Target, auxin-binding protein from a Gammaproteobacteria bacterium: MFLMNPAAGDAAETSDGSTPVDSEQGLFKVSYRSSLEPIVINEMHEWVLHVSTPDGQAVDDASISIAGGMPAHNHGLPTNPQVTENLGNGSYRVEGLRFHMRGDWEIVIDISAGEQADRVRIAIRL

Starting binder, a nanobody (VHH): EVQLLESGGGLVQAGDSLRLSCAASGRTLSNYNMGWFRQAPGKEREFVAAINWAGVSTYYADSVKGRFTISRDNAKNTVYLQMNSLKPEDTAIYYCAALDIWGRYGGEDPSDYEYWGQGTQVTVSS

This is the structural model for those sequences.
């Protein structure tokens, strides 16, 4: 019977996965969704990213690199996540995500499209 | 599985507006790209509008551009089609369709979509 009914205020680290994050120079908006909801420590999984311009146009020609780590521990990701597929209409499949420790992670996504380049930082608390 | 139910159709006069709703159950729409399609008697099903899973990018058929607006409200698990300046040629059964965010997404091709509603009739009299 351990049924809790937290109507609000228990925001998991994945609660805003689809909420757009502005890139640092404002050139792109990025959303993500994890194939694990919630993310499970040490489980290999995927993300889908959506990349758009500030006015909502999909960016279908992006070159995307993903890195990350735990700022408090000076650790990188234990894997090398990669965009493996352009899904169309601004969506990209990223494979190779694995978070091997609980704690505060930062995922850094570098995006270039045409002559524009920018960066998004996504905080994940596990 | 996701179940889709359209509503808001009806009989109107040319120049009128209608708002269609597509309510989802079974799963949240936050993990789906959504589209509206329509089929007039004796014609093939045709693309009307699409909105990506993140709610940032939208696409429209040329015949409805500037008159129709697709939107989504993930908190209500619902997708909308606002139809303004209706014309007799807009008469059709309107279908809501969904595609999982992990699928390859061409946008306008009905064969890309996995789930379909039963449709709602829109009739525009001159």
């Amino acid at each position: 019977m351990f049924l809790m009914n937290p109507a609000a205020g228990d925001a998991a680290e994945t609660s805003d996965g689809s909420t757009p994050v502005d890139s640092e120079q404002g050139l792109f908006k990025v959303s993500y969704r994890s194939s694990l909801e919630p993310i499970v420590i040490n489980e290999m999984h995927e993300w889908v990213l959506h990349v758009s311009t500030p006015d909502g146009q999909a960016v279908d020609d992006a070159s995307i690199s993903i890195a990350g780590g735990m700022p408090a521990h000076n650790h990188g990701l234990p894997t090398n996540p990669q965009v493996t597929e352009n899904l169309g209409n601004g969506s990209y499949r990223v494979e190779g995500l694995r978070f091997h420790m609980r704690g505060d992670w930062e995922i850094v996504i570098d995006i270039s499209a045409g002559e524009q380049a920018d960066r998004v930082r996504i905080a994940i608390r596990l | 599985e996701v179940q889709l139910l359209e509503s808001g159709g009806g009989l109107v006069q040319a120049g009128d507006s209608l708002r269609l709703s597509c309510a989802a159950s079974g799963r949240t729409l936050s993990n789906y790209n959504m589209g509206w399609f329509r089929q007039a008697p004796g014609k093939e099903r045709e693309f009307v509008a699409a909105i990506n899973w993140a709610g940032v990018s939208t696409y429209y058929a040329d015949s409805v551009k500037g008159r129709f607006t697709i939107s989504r409200d993930n908190a209500k698990n619902t997708v909308y089609l606002q139809m303004n300046s209706l014309k007799p040629e807009d008469t059709a059964i309107y279908y809501c369709a969904a595609l999982d965010i992990w699928g390859r997404y061409g946008g306008e091709d009905p064969s890309d979509y996995e789930y379909w509603g039963q449709g709602t009739q829109v009739t525009v009299s001159s």

The site comprised target strand residues around R33, V48, H50 and E85, with the adjoining loops. The binder's CDR1 met target R33, CDR2 lay over H50, and CDR3 reached from V48 to N89. Numbering is sequential along each chain and follows no antibody scheme. All structures, and all judgments of whether binding rose, fell or held, came from computation rather than measurement. Each variant was made from, and compared with, the best design so far, called the reference.

## Y59->H and Y105->L

Binder Y59 (CDR2) and Y105 (CDR3) both rested against target N89, and Y105 also formed hydrogen bonds involving the backbone with L87 and N89. The variant was predicted to lose much affinity. No reliable complex emerged. Tyrosine rings may suit the N89 loop better than smaller side chains, although the two edits could not be separated.

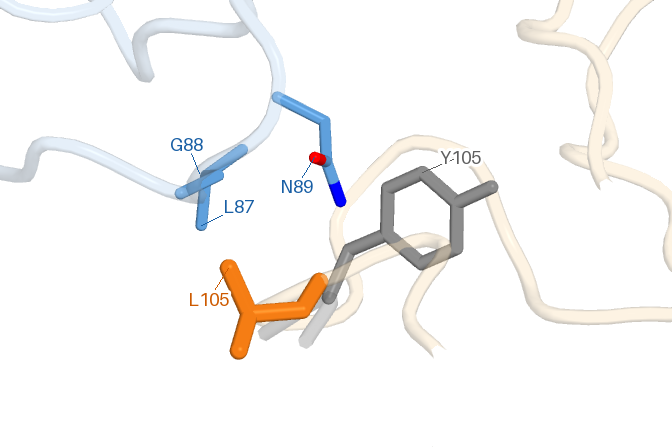
Y105->L overlaid on the reference pose near target L87, G88 and N89, with the old side chain gray, the new one orange and target residues blue. Each close-up shows one of several predicted models, with close polar atoms joined by dashes; the text counts only contacts that most of the models share.

## S57->K

Binder S57, in CDR2, hydrogen-bonded to target H50 and to the backbone of target G56 and A58. The lysine variant was expected to bind far more weakly than the reference. It could not be placed with confidence, probably because a long, charged chain cannot reproduce the short-range bonds of a hydroxyl.

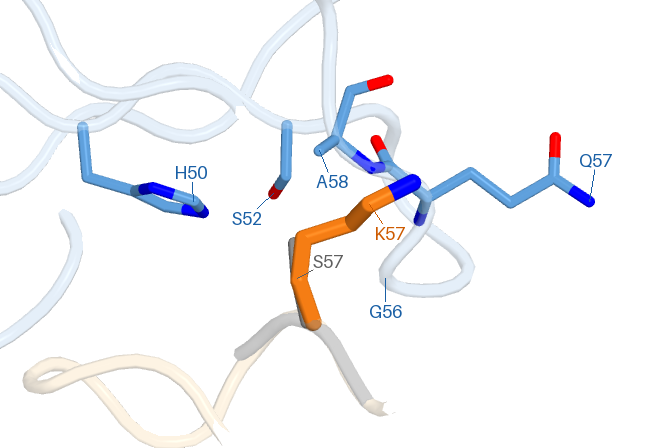
S57->K overlaid on the reference pose, with target H50, S52, G56, Q57 and A58.

## G103->S

Binder G103, in CDR3, only grazed target L87. With serine there, the modelled association was much weaker than in the reference. The binding mode became uncertain. So slight a contact does not explain this, though replacing glycine can alter a loop's conformation.

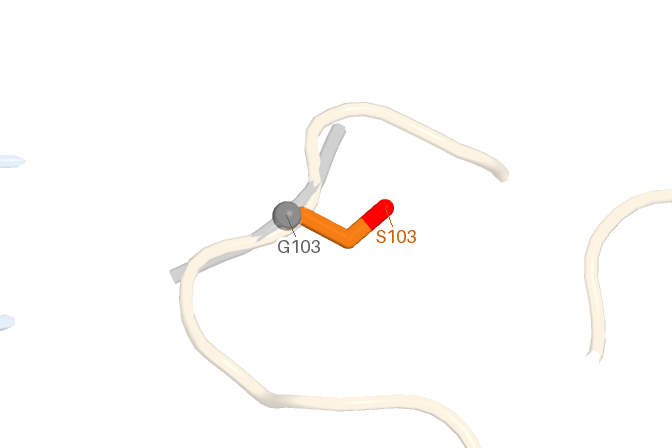
G103->S, with no target residue near enough to be drawn.

## Y105->K and G106->P

In CDR3, binder Y105 engaged target L87 and N89, while G106 brushed N89. The predicted outcome was a large loss of affinity. No dependable pose was found. Lysine removed the ring and proline restricted the backbone, and either could have disturbed the pairing with target L87.

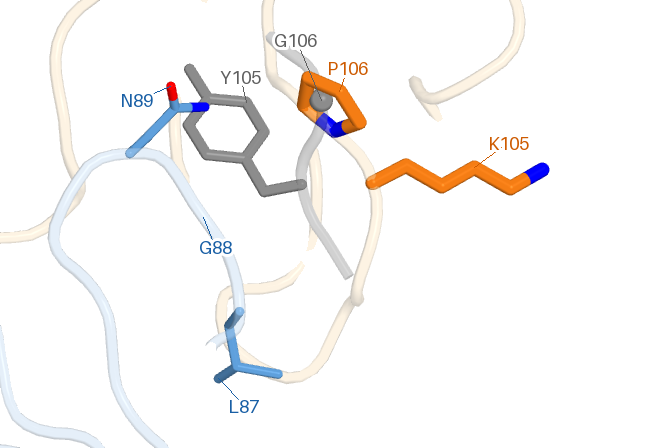
Y105->K and G106->P beside target L87, G88 and N89.

## S30->K

Binder S30, in CDR1, made only marginal contact with target R33. The lysine variant was computed to be a better binder than the reference. K30 formed a salt bridge with target E37 and a backbone hydrogen bond to R33, so its length and positive charge apparently recruited an acid beyond serine's reach. This variant became the reference.

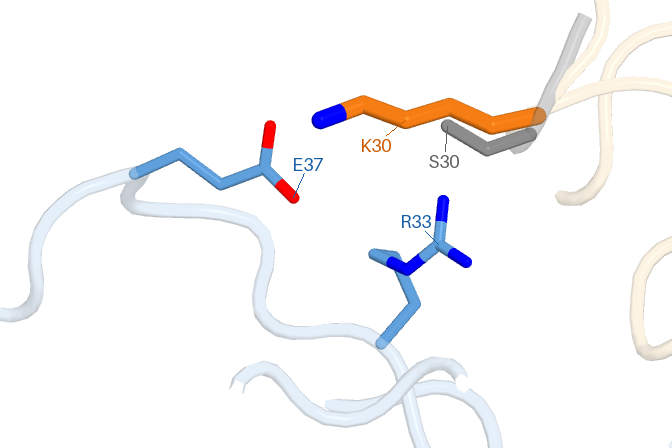
S30->K with target R33 and E37.

## K30->R and I101->Q

Binder K30 bonded to target E37 and R33, and I101, in CDR3, lay against R33 and V48. The variant was predicted to lose affinity sharply. Its placement was unreliable. Arginine kept the charge, so a polar glutamine against hydrophobic V48 is the likelier cause, but neither edit was tested alone.

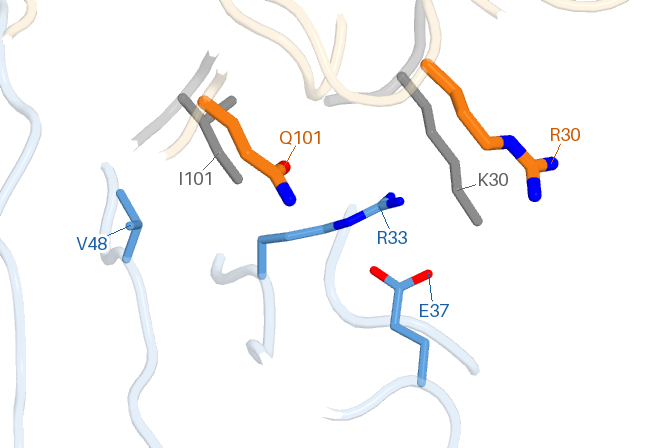
K30->R and I101->Q with target R33, E37 and V48.

## R104->N

Binder R104, in CDR3, formed a salt bridge with target E85. The asparagine variant was expected to show weaker binding than the reference. N104 kept no lasting contact with the target, presumably being too short to reach E85 and lacking the charge to attract it.

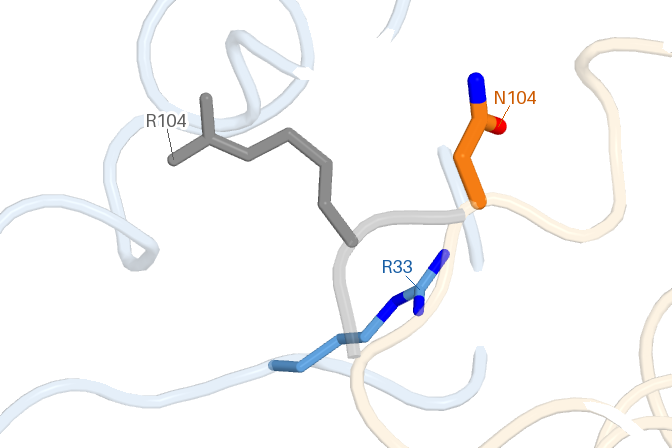
R104->N near target R33, with the reference binder overlaid on the variant's pose.

## T58->L and W102->Y

Binder T58, in CDR2, skimmed target G56. W102, in CDR3, covered target S35, E46, W47 and V48 and made a backbone hydrogen bond to R93. In this variant the computed association was about as strong as in the reference. L58 remained peripheral, Y102 packed against V48 and R93, and binder V56 gained contact with target H50. A smaller aromatic ring thus seemed tolerable, at least in this pairing. Neither edit was kept.

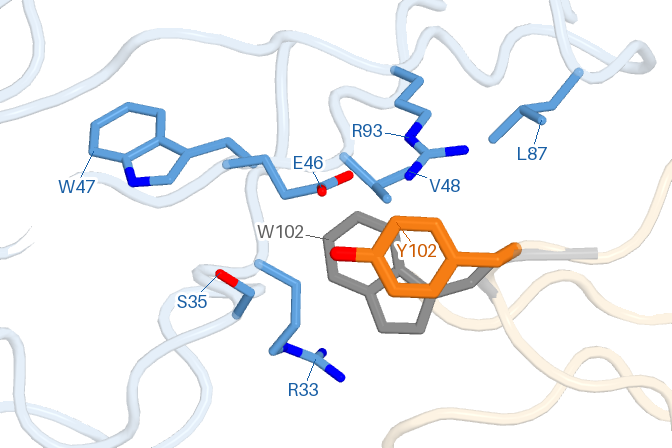
W102->Y with target R33, S35, E46, W47, V48, L87 and R93.

## V56->G

Binder V56, in CDR2, leaned on target P20. The predicted result of the edit was a large drop in affinity. The binder adopted a different pose, in which its G56 only grazed target S35 and L36. Valine may have helped position CDR2, both through hydrophobic contact and by being less flexible than glycine.

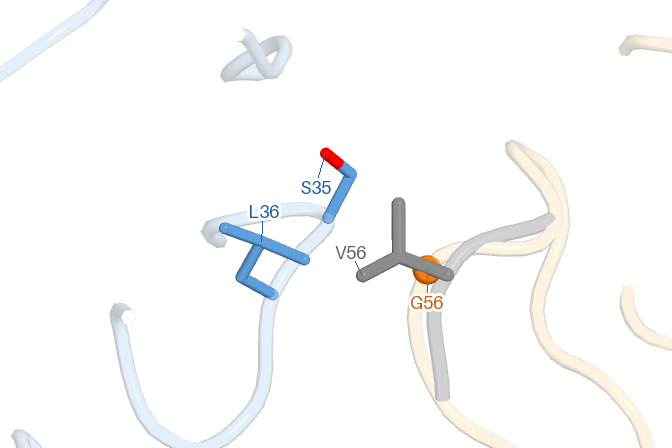
V56->G near target S35 and L36, with the reference binder overlaid on the variant's pose.

## S57->A and T58->S

Binder S57 hydrogen-bonded to target H50, G56 and A58 and also packed against A58, while T58 lightly touched target G56. The variant was modelled as a worse binder than the reference. A57 retained the packing but none of the hydrogen bonds, and S58 stayed marginal. The missing hydroxyl at 57 is therefore the more plausible cause.

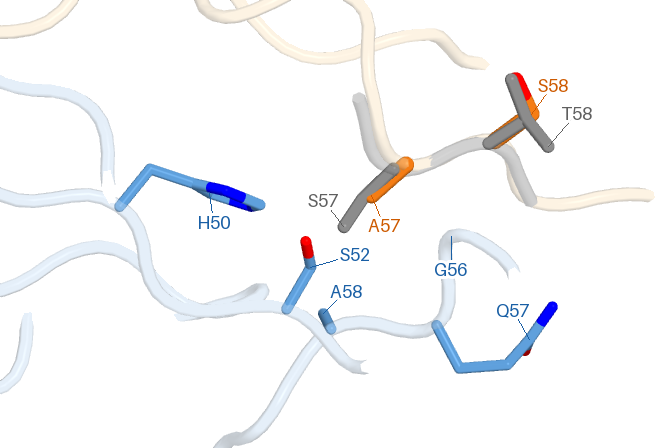
S57->A and T58->S with target H50, S52, G56, Q57 and A58.

## W102->L and R104->N

Binder W102 spanned the target surface from S35 to V48 and bonded to R93, and R104 paired with E85. The variant was predicted to lose a great deal of affinity. No credible complex resulted. The loss exceeded that of R104->N alone, suggesting that leucine replaces the broad tryptophan ring poorly.

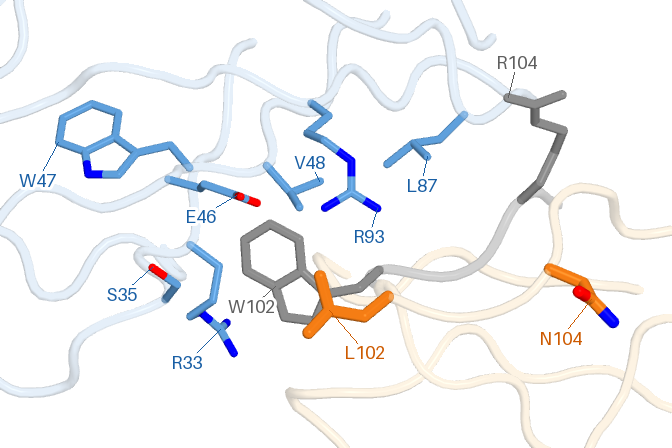
W102->L and R104->N overlaid on the reference pose, with target R33, S35, E46, W47, V48, L87 and R93.

## G103->S and R104->N

Binder G103 lay at the edge of target L87, next to the R104 salt bridge with target E85. Binding was expected to be far weaker than in the reference. Neither new residue held a stable contact, and binder Y105 lost its backbone bond to L87. Since R104->N alone cost less, serine may have further unsettled a loop deprived of its salt bridge.

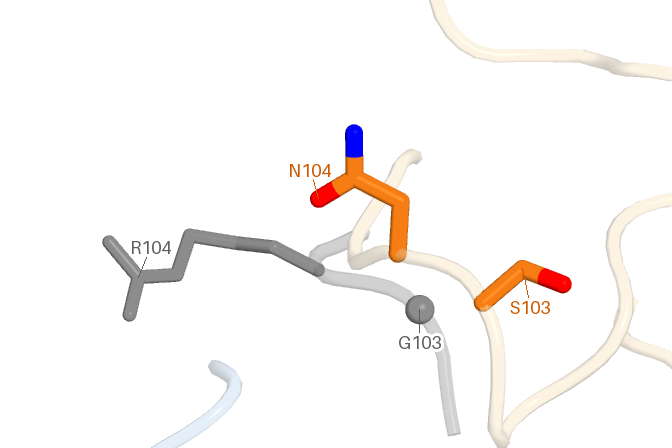
G103->S and R104->N, with the reference binder overlaid on the variant's pose and no target residue near enough to be drawn.

## W53->T and S57->Q

Binder W53, in CDR2, packed against target S31, Y32, R33, V48, L49 and H50 and hydrogen-bonded to S91. S57 bonded to target H50, G56 and A58. In the variant, the modelled association was much weaker. The pose was left unresolved. Threonine could hardly cover the same surface, and glutamine may have been too long for position 57, but their shares are unknown.

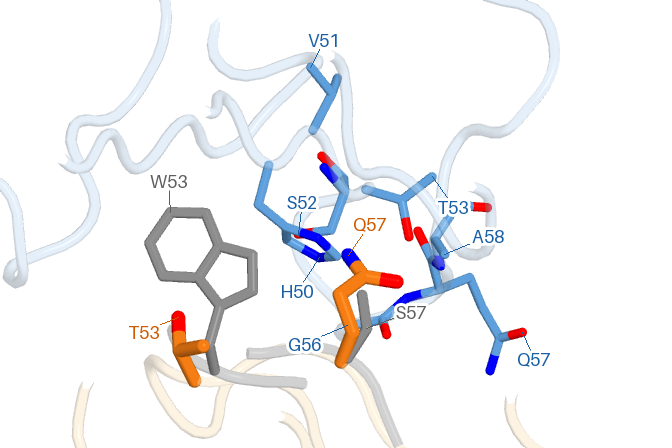
W53->T and S57->Q overlaid on the reference pose, with target H50, V51, S52, T53, G56, Q57 and A58.

## N52->Y and R104->M

Binder N52, in CDR2, both touched and hydrogen-bonded to target H50, while R104 paired with target E85. The prediction was a steep loss of affinity. No trustworthy pose was obtained. Tyrosine may have crowded H50, and methionine, although long, cannot form a salt bridge.

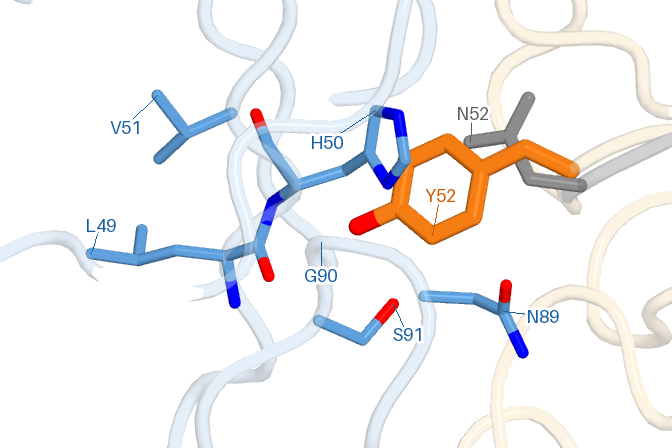
N52->Y overlaid on the reference pose, with target L49, H50, V51, N89, G90 and S91.

## K30->S and R104->N

Binder K30 and R104 formed salt bridges with target E37 and E85, respectively, and K30 also bonded to R33. The variant was computed to be a far worse binder than the reference. It had no well-defined placement. Removing both charges cost more than R104->N alone, consistent with each bridge helping to hold the binder.

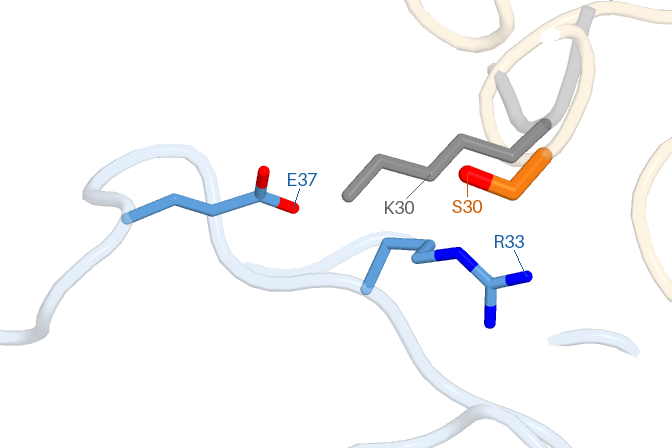
K30->S with target R33 and E37.

## S57->T and G103->S

Binder S57 bonded to target H50, G56 and A58, and G103 just reached target L87. The variant was predicted to gain affinity. T57 kept the hydrogen bonds to H50 and G56 but not the A58 contacts, S103 still only grazed L87, and binder R104 gained packing against L87. Threonine preserves the hydroxyl and may have stiffened CDR2. However, G103->S had fared badly in other backgrounds, the contacts do not explain the reversal, and neither edit can be credited alone. Both entered the new reference.

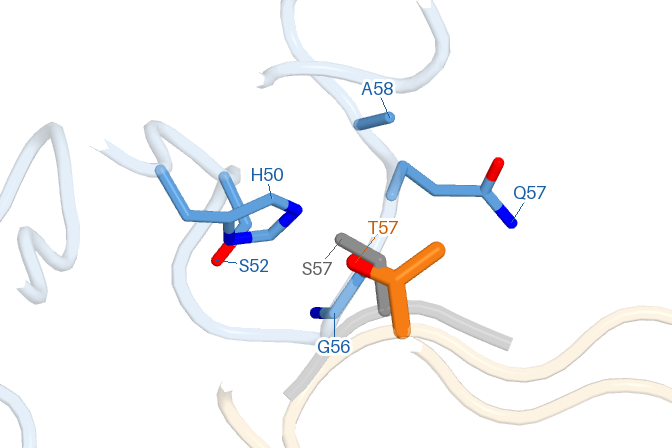
S57->T with target H50, S52, G56, Q57 and A58.

## G106->Y

Binder G106 now made a backbone hydrogen bond to target N89. The tyrosine variant was expected to bind much more weakly than the reference. Y106 packed against N89 without that bond, while binder R104 and Y105 lost their packing against L87 and N89, respectively. The bulky ring probably displaced its neighbours, and the edit was discarded.

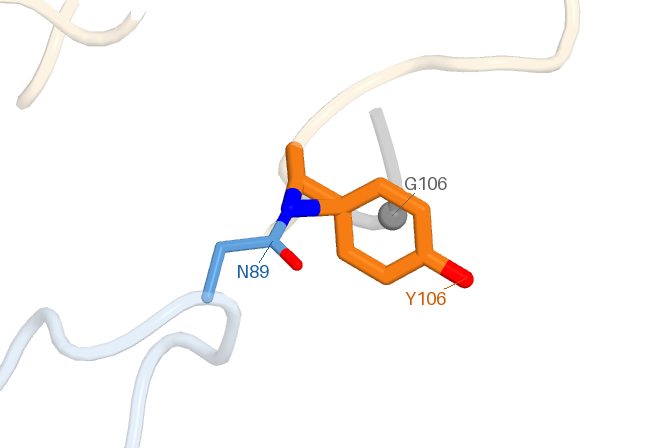
G106->Y beside target N89.

## The final design and the target's preferences

The best design carried S30->K, S57->T and G103->S. It was predicted to bind far better than the starting nanobody, with moderate confidence in the modelled interface.

Final binder: EVQLLESGGGLVQAGDSLRLSCAASGRTLKNYNMGWFRQAPGKEREFVAAINWAGVTTYYADSVKGRFTISRDNAKNTVYLQMNSLKPEDTAIYYCAALDIWSRYGGEDPSDYEYWGQGTQVTVSS

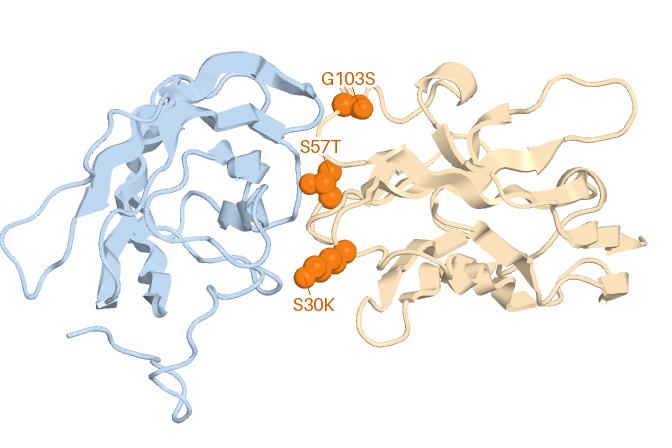
The final complex, with the target pale blue, the binder pale orange and side chains that differ from the start as orange spheres.

The predictions favored a hydrophobic core over target V48 and its neighbours, formed by binder W53, I101 and an aromatic residue at 102, with V56 against target P20. Around target H50 they favored compact polar groups: N52 and a small hydroxyl-bearing residue at 57. Long, positive side chains suited the two acids, K30 for target E37 and R104 for E85. Along target L87 to N89, the favored arrangement retained binder Y59, Y105 and G106. Several of these preferences rest only on paired edits, and serine at 103 was favorable only alongside K30 and T57.

The predictions argued against removing either positive charge, lengthening residue 57 or deleting its hydroxyl, placing glycine at 56, introducing small or polar residues into the core, and adding bulk or rigidity at 106.